# Reading the binding surface of MraZ, substitution by substitution

The surface this binder covers on MraZ, a transcriptional regulator from Betaproteobacteria, is mostly helical. Along one stretch, prolines, alanines and a leucine offer nonpolar footholds between long arginine side chains. Nearby lie a phenylalanine patch and a loop with backbone available for hydrogen bonding.

Target sequence: MIGGVSILSLDSKGRLAIPAKHRETLLSAFGHKLVVTLESQDHLLLYPEPNWRPVEARLLALPTGNPTLKRYQRLVLGHAETLEMDSAGRVLLPARLRELTALDKDVALVGMGNRFELWNAEEWDSQTADALAIDQADLAQHLGDFTL

The starting minibinder, 66 residues long: DLLEEQLAQNFYEYIYYYYKYTGKPLPIEEALDYPFPLEAFNKLYGTNFKTKEEAYDFVIKDVKSR

The binder lays its first helix across this surface, from the target's Ala29 and Phe30, past Pro54, to Leu60 and Ala61. A binder loop rests against the target's Pro50. All structures and effects on binding described here are computed predictions, not laboratory measurements.

Each step makes substitutions in the baseline, the best design so far, and is judged against it.

## The middle of the first helix

Step 1. Were the binder to take on Y17N and P35W, the result would be a large predicted loss of binding. In the baseline, binder Tyr17 lies against the target's Ala57 and Arg58, and binder Pro35 meets target Pro50 from the loop. Asparagine gives up a broad aromatic face, while tryptophan replaces a compact, rigid residue with a bulky one. Either could hurt, but the variant cannot be placed reliably on the target, and neither substitution is kept.

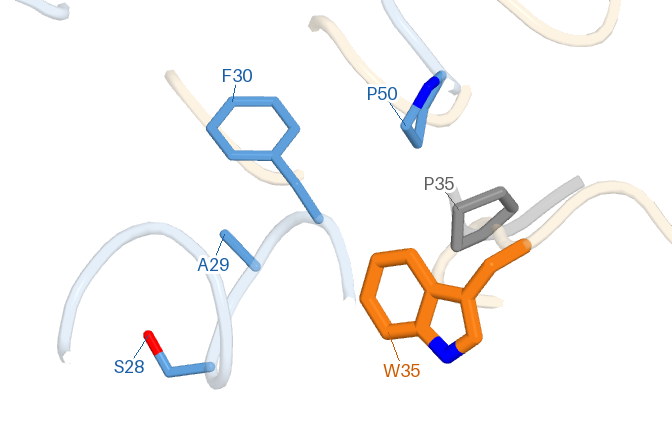
P35W near the target's Ala29, Phe30 and Pro50, with the old side chain in gray, the new one in orange and target residues in blue. Dashes in these pictures mark polar contacts in a single prediction; the description keeps to bonds found in a majority of the models.

Step 2. The E13L and Y18Q variant, set against the baseline, is predicted to be a weaker binder. Both positions are peripheral: binder Glu13 grazes target Pro54 and Arg58, and binder Tyr18 just reaches target Ala57. The variant has no trustworthy bound structure, and such faint contacts leave the loss unexplained. The starting design stays.

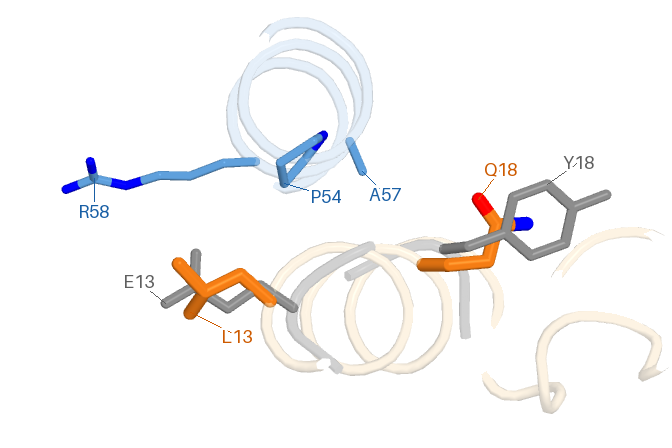
E13L and Y18Q beside the target's Pro54, Ala57 and Arg58.

## Around the target's Leu60 and Ala61

Step 3. The way I see it, K20R with Y21W is a gain for predicted binding. Near the end of the first helix, binder Tyr21 touches target Leu60, and its replacement Trp21 covers Ala61 as well. Binder Arg20 only brushes that alanine, where Lys20 rested against it, and binder Leu2 loses contact with target Met1. The larger indole ring plausibly suits this nonpolar patch, though the substitutions are not tested separately. Both enter the baseline.

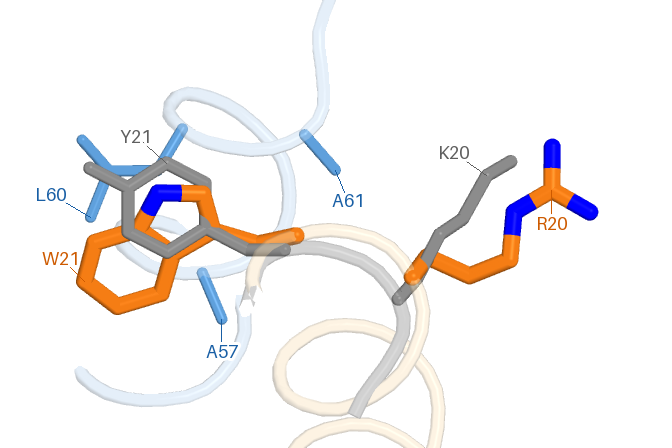
Y21W and K20R with the target's Ala57, Leu60 and Ala61.

Step 4. With Y17F and W21Y, the expected result is a large loss of binding. Binder Phe17 still meets target Ala57 and Arg58, and binder Tyr21 still meets target Leu60 and Ala61, although binder Leu7 slips off target Ala29. The missing hydroxyl or the smaller ring may matter, since touching the same residues does not guarantee an equally good fit. The baseline holds.

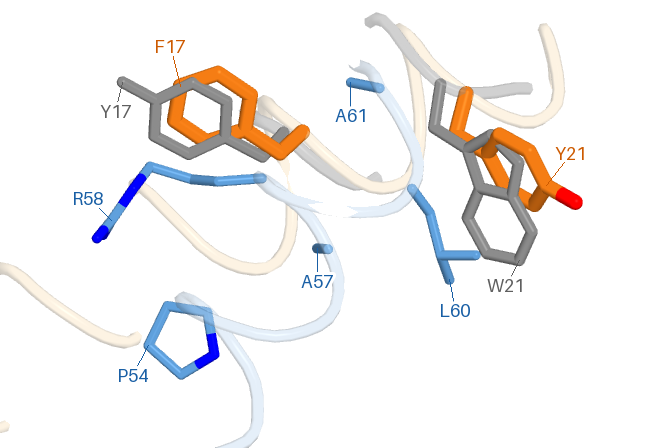
Y17F and W21Y facing the target's Ala57, Arg58, Leu60 and Ala61.

## From the target's Phe30 to Arg58

Step 5. Set against the baseline, the L3A and Y17F variant is modelled as a much weaker binder. Binder Leu3 nestles among the target's Met1, Thr25, Ala29 and Phe30, a spread that alanine is too short to cover. No dependable pose emerges. Y17F has now appeared in two discarded pairs, which casts suspicion on removing the hydroxyl without proving it responsible.

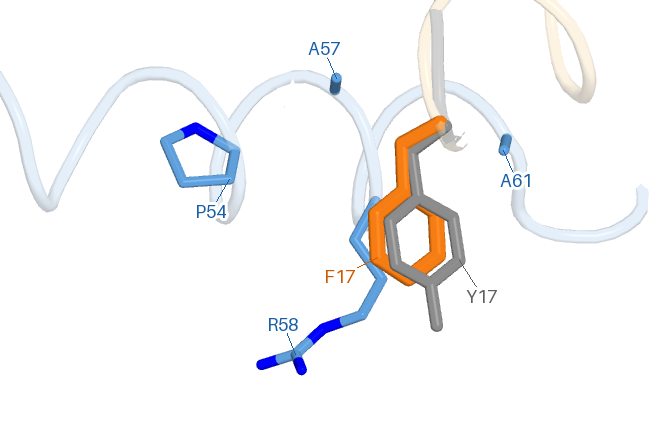
Y17F laid onto the earlier design's pose, near the target's Ala57 and Arg58.

Step 6. I read N10S with D33K as a large loss for predicted binding. Binder Asn10 hydrogen bonds to target Asn51 and leans on Pro54, whereas serine hardly reaches either. In the binder's second helix, Asp33 forms a salt bridge with target Arg53, and lysine makes no lasting contact. Reversing the charge opposite an arginine is a likely cost, though serine may contribute. Both are dropped.

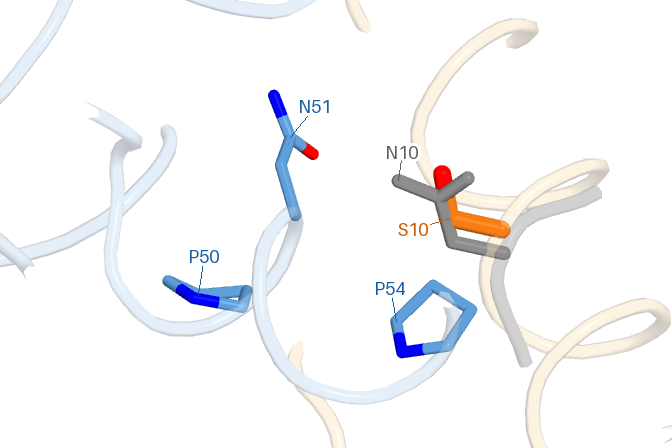
N10S beside the target's Pro50, Asn51 and Pro54.

Step 7. Were the binder to adopt Y14E and Y17R, computed binding would fall sharply. Binder Tyr14 lies on target Arg53 and Pro54, next to binder Tyr17 on target Ala57 and Arg58. Aromatic rings can cover proline, alanine and the hydrocarbon stems of arginines, a job that flexible, charged side chains probably do poorly. The variant finds no convincing placement and is set aside.

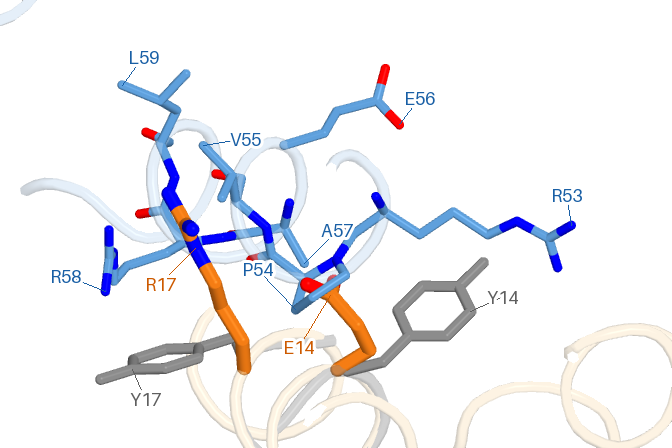
Y14E and Y17R laid onto the earlier design's pose, along the target from Arg53 to Leu59.

## Opposite the target's Asn51 and Pro54

Step 8. The L2T and N10G variant, compared with the baseline, is predicted to be a much stronger binder. Neither leucine nor threonine at binder position 2 holds a contact with the target. Binder Gly10 gives up the hydrogen bond to target Asn51 and only skims Pro54. Meanwhile, binder Gln6 recovers a hydrogen bond to the backbone of target Gly113, also seen in the starting design.

Glycine usually destabilizes a helix, but removing a side chain here may let the neighboring residues settle better. That is an inference, and Thr2 could also contribute. Both substitutions are carried forward.

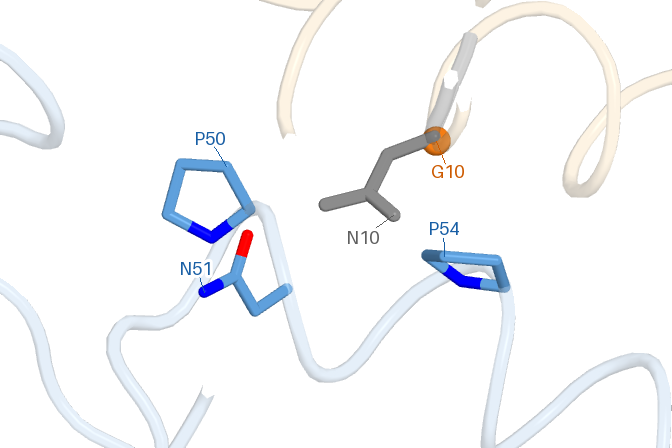
N10G opposite the target's Pro50, Asn51 and Pro54.

Step 9. As I see it, L3F with G10L is a loss for modelled binding. Binder Phe3 keeps leucine's contacts with target Met1, Thr25 and Phe30 but loses Ala29. Binder Leu10 presses against target Asn51 and Pro54, adding contact where glycine has almost none. Bulk at either position may keep the helix from seating well, and the baseline is unchanged.

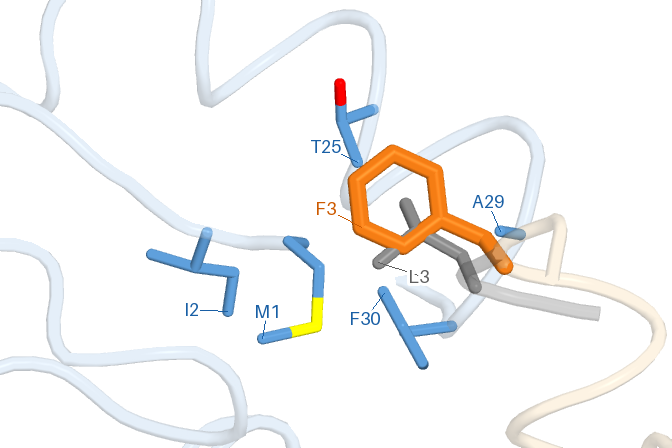
L3F among the target's Met1, Thr25, Ala29 and Phe30.

## The binder's aromatic face

Step 10. Giving the binder E13F and Y14D would bring a large predicted loss of binding. Binder Glu13 only grazes target Pro54, but binder Tyr14 rests on both Arg53 and Pro54 of the target. Aspartate might seem a natural partner for that arginine, yet it cannot supply a ring's surface. With no reliable pose the cause stays uncertain, and neither change is kept.

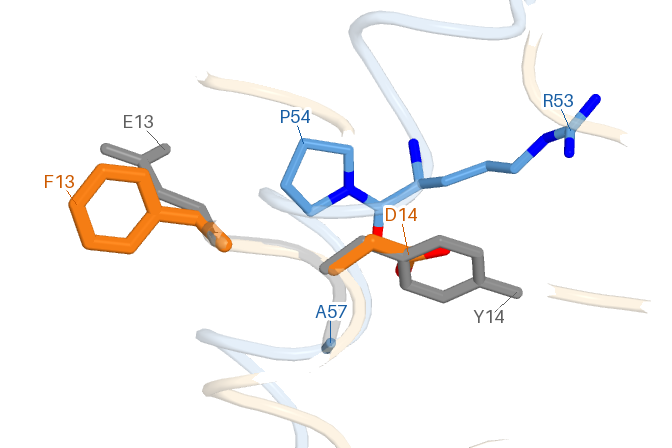
Y14D and E13F laid onto the earlier design's pose, by the target's Arg53, Pro54 and Ala57.

Step 11. Next to the baseline, the Y17D and W21F variant is computed to bind far more weakly. Binder Asp17 still touches target Ala57 and Arg58, and even adds a salt bridge to the arginine. Binder Phe21 stays on target Leu60 and Ala61. Both side chains shrink, so the new charge pair apparently cannot make up for reduced coverage. The pair is discarded.

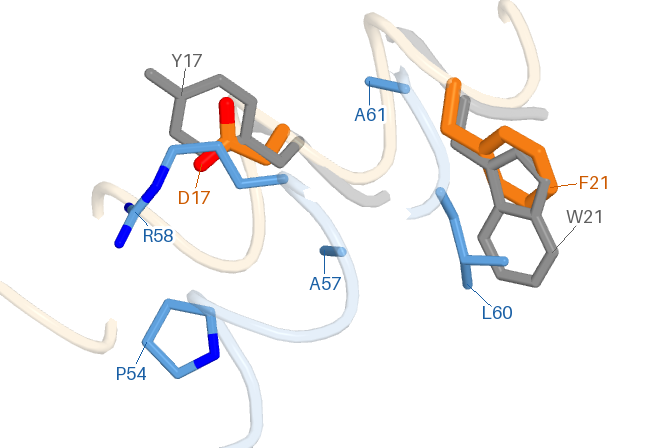
Y17D and W21F with the target's Ala57, Arg58, Leu60 and Ala61.

Step 12. To my eye, Y14L with Y34R is a heavy loss for predicted binding. In the binder's loop, Tyr34 hydrogen bonds to the backbone of target Pro50 and lies against Pro50 and Arg53. Arginine would bring positive charge close to target Arg53, while leucine at binder position 14 stays nonpolar but loses the flat ring. Either may explain why no credible complex emerges. Both tyrosines stay.

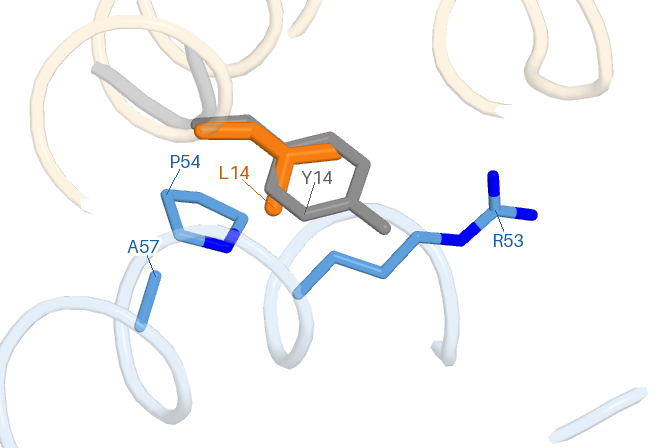
Y14L laid onto the earlier design's pose, near the target's Arg53, Pro54 and Ala57.

Step 13. Were the binder to take on L7I and Y14D, expected binding would drop steeply. Binder Leu7 sits against target Ala29 and Phe30, and isoleucine branches closer to the backbone, which could alter that fit. Aspartate again removes the ring over target Arg53 and Pro54. The variant's placement is uncertain and it is dropped, telling us little about isoleucine alone.

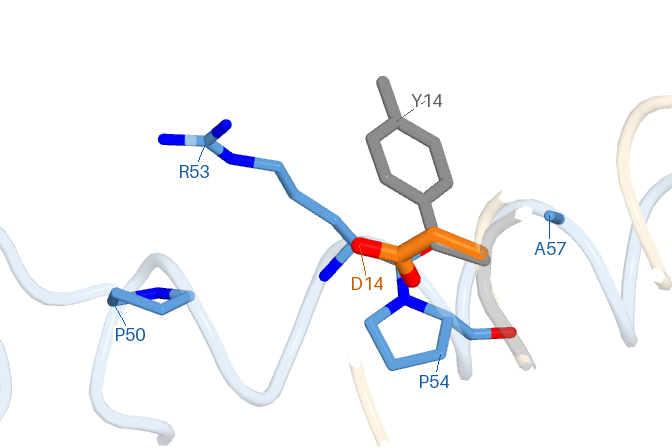
Y14D laid onto the earlier design's pose, with the target's Pro50, Arg53 and Pro54.

## The target's loop and the region around Pro50

Step 14. The Q6A and W21Y variant is predicted to be a far weaker binder than the baseline. Binder Gln6 hydrogen bonds to the target's Asn51 and Gly113 backbone and rests against its Asn114, and alanine keeps none of this. Binder Tyr21 still reaches target Leu60 and Ala61. The lost polar network is the visible change, but W21Y also featured in an earlier large loss. Neither is adopted.

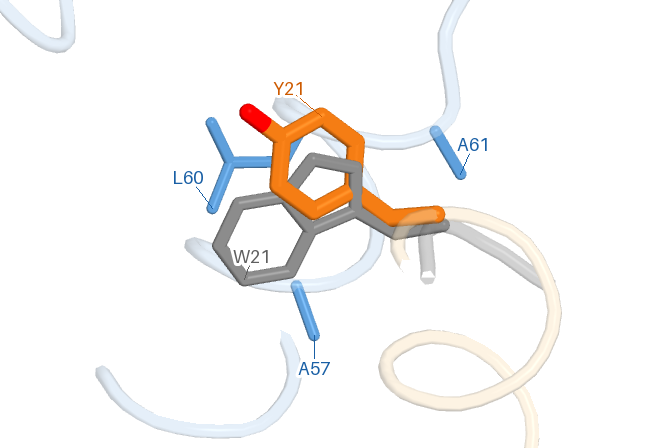
W21Y beside the target's Ala57, Leu60 and Ala61.

Step 15. I take Y14A with P35G to be a large loss for computed binding. Alanine strips away the ring covering target Arg53 and Pro54. Glycine removes the binder side chain that meets target Pro50 and may also loosen the loop. There is no dependable pose to help separate these effects, and the baseline stands.

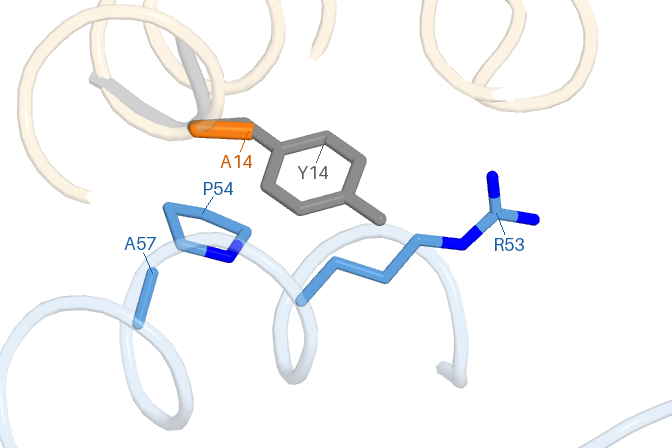
Y14A laid onto the earlier design's pose, facing the target's Arg53, Pro54 and Ala57.

Step 16. If the binder took on G10S and E30K, the predicted result would be a loss of binding. Binder Ser10 lightly brushes target Asn51 as well as Pro54. Position 30, in the binder's second helix, just reaches target Arg53 as either glutamate or lysine. The contacts reveal little, though crowding from serine or repulsion from lysine is plausible. Both are left behind.

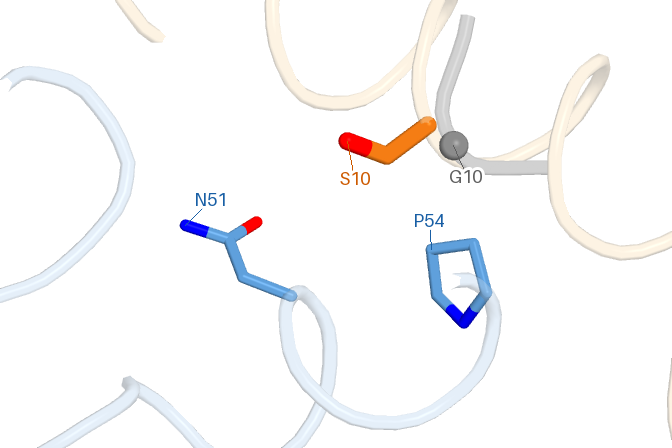
G10S opposite the target's Asn51 and Pro54.

## The ends and flank of the first helix

Step 17. The L3A and R20V variant, set against the baseline, is modelled as a stronger binder. Binder Ala3 keeps target Phe30 but gives up Met1, Thr25 and Ala29. Binder Val20 sits against target Ala61, which arginine only grazed, and binder Leu7 gains contact with target Pro50. A compact nonpolar residue may suit that alanine, and trimming position 3 may let the helix shift.

Both substitutions join the baseline. L3A's presence in an improved design also points toward Y17F as the problem in step 5, although the surrounding sequence differs.

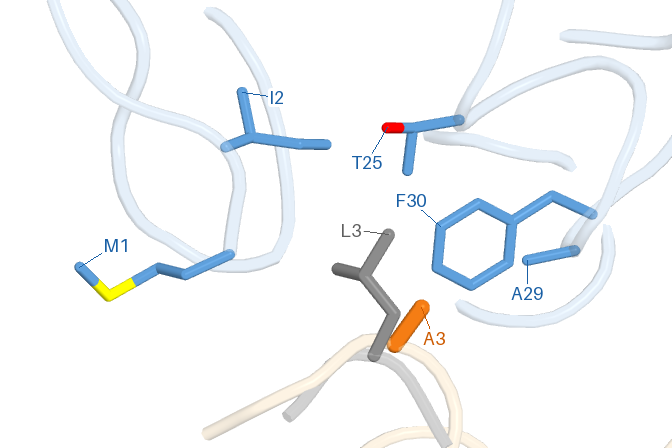
L3A among the target's Met1, Thr25, Ala29 and Phe30.

Step 18. The way I see it, D1S with E13R is a large loss for predicted binding. Binder Asp1 and Glu13 make only glancing contact, with target Met1 and Pro54 respectively. Both substitutions make the binder less negative, which could be unfavorable near the target's arginines. The variant has no reliable pose to confirm this and is not kept.

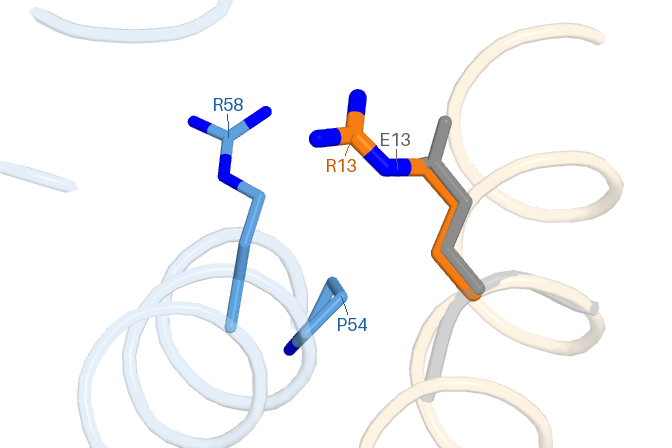
E13R laid onto the earlier design's pose, near the target's Pro54 and Arg58.

Step 19. Were the binder to adopt A3R and Y14S, modelled binding would be far weaker. Arginine puts a long, charged side chain where binder Ala3 meets target Phe30, and serine is too small to replace tyrosine over target Arg53 and Pro54. Both look like poor matches, though the variant cannot be placed with confidence. The baseline remains.

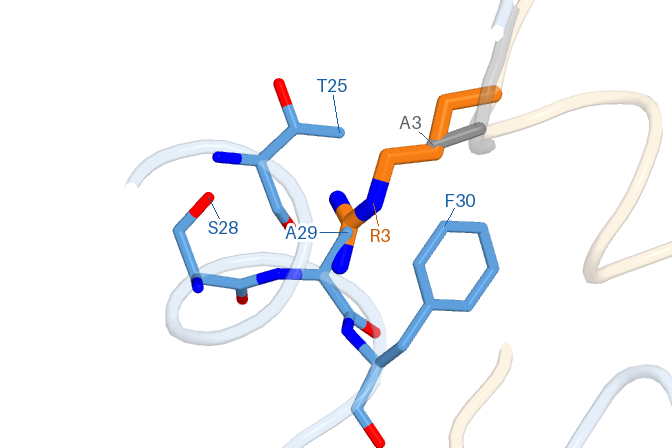
A3R laid onto the earlier design's pose, by the target's Thr25, Ala29 and Phe30.

## The whole interface

The best design overall comes from step 17 and is predicted to bind far better than the start, with a confidently modelled interface. Its net substitutions are L2T, L3A, N10G, K20V and Y21W.

Final sequence: DTAEEQLAQGFYEYIYYYYVWTGKPLPIEEALDYPFPLEAFNKLYGTNFKTKEEAYDFVIKDVKSR

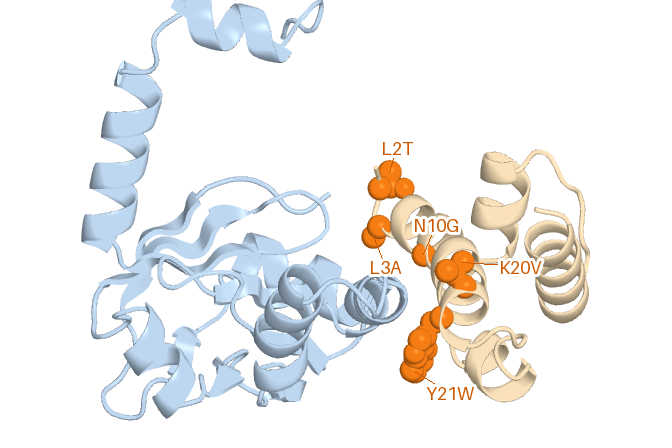
The final complex, with the target in pale blue, the binder in pale orange and side chains that differ from the start as orange spheres.

Because substitutions come in pairs, preferences at single positions are inferences. The predictions favor an aromatic ridge on the binder: Tyr14 over target Arg53 and Pro54, Tyr17 over target Ala57 and Arg58, and Trp21 over target Leu60 and Ala61. Every variant that replaces one of these fares much worse, even with another aromatic residue at 17 or 21.

Around that ridge, they favor nonpolar side chains of modest size, with binder Ala3 and Leu7 at the target's Phe30 patch, Val20 at target Ala61 and Pro35 at target Pro50. The binder's polar anchors are Gln6, bonding to target Asn51 and Gly113, Tyr34, bonding to the backbone of target Pro50, and Asp33, pairing with target Arg53. At binder position 10, the favored choice is glycine, which leaves room opposite target Pro54.

The predictions argue against filling that space, adding positive charge near the target's Arg53 and Arg58, or trading broad aromatic coverage for small or charged side chains, even when a salt bridge comes with the trade.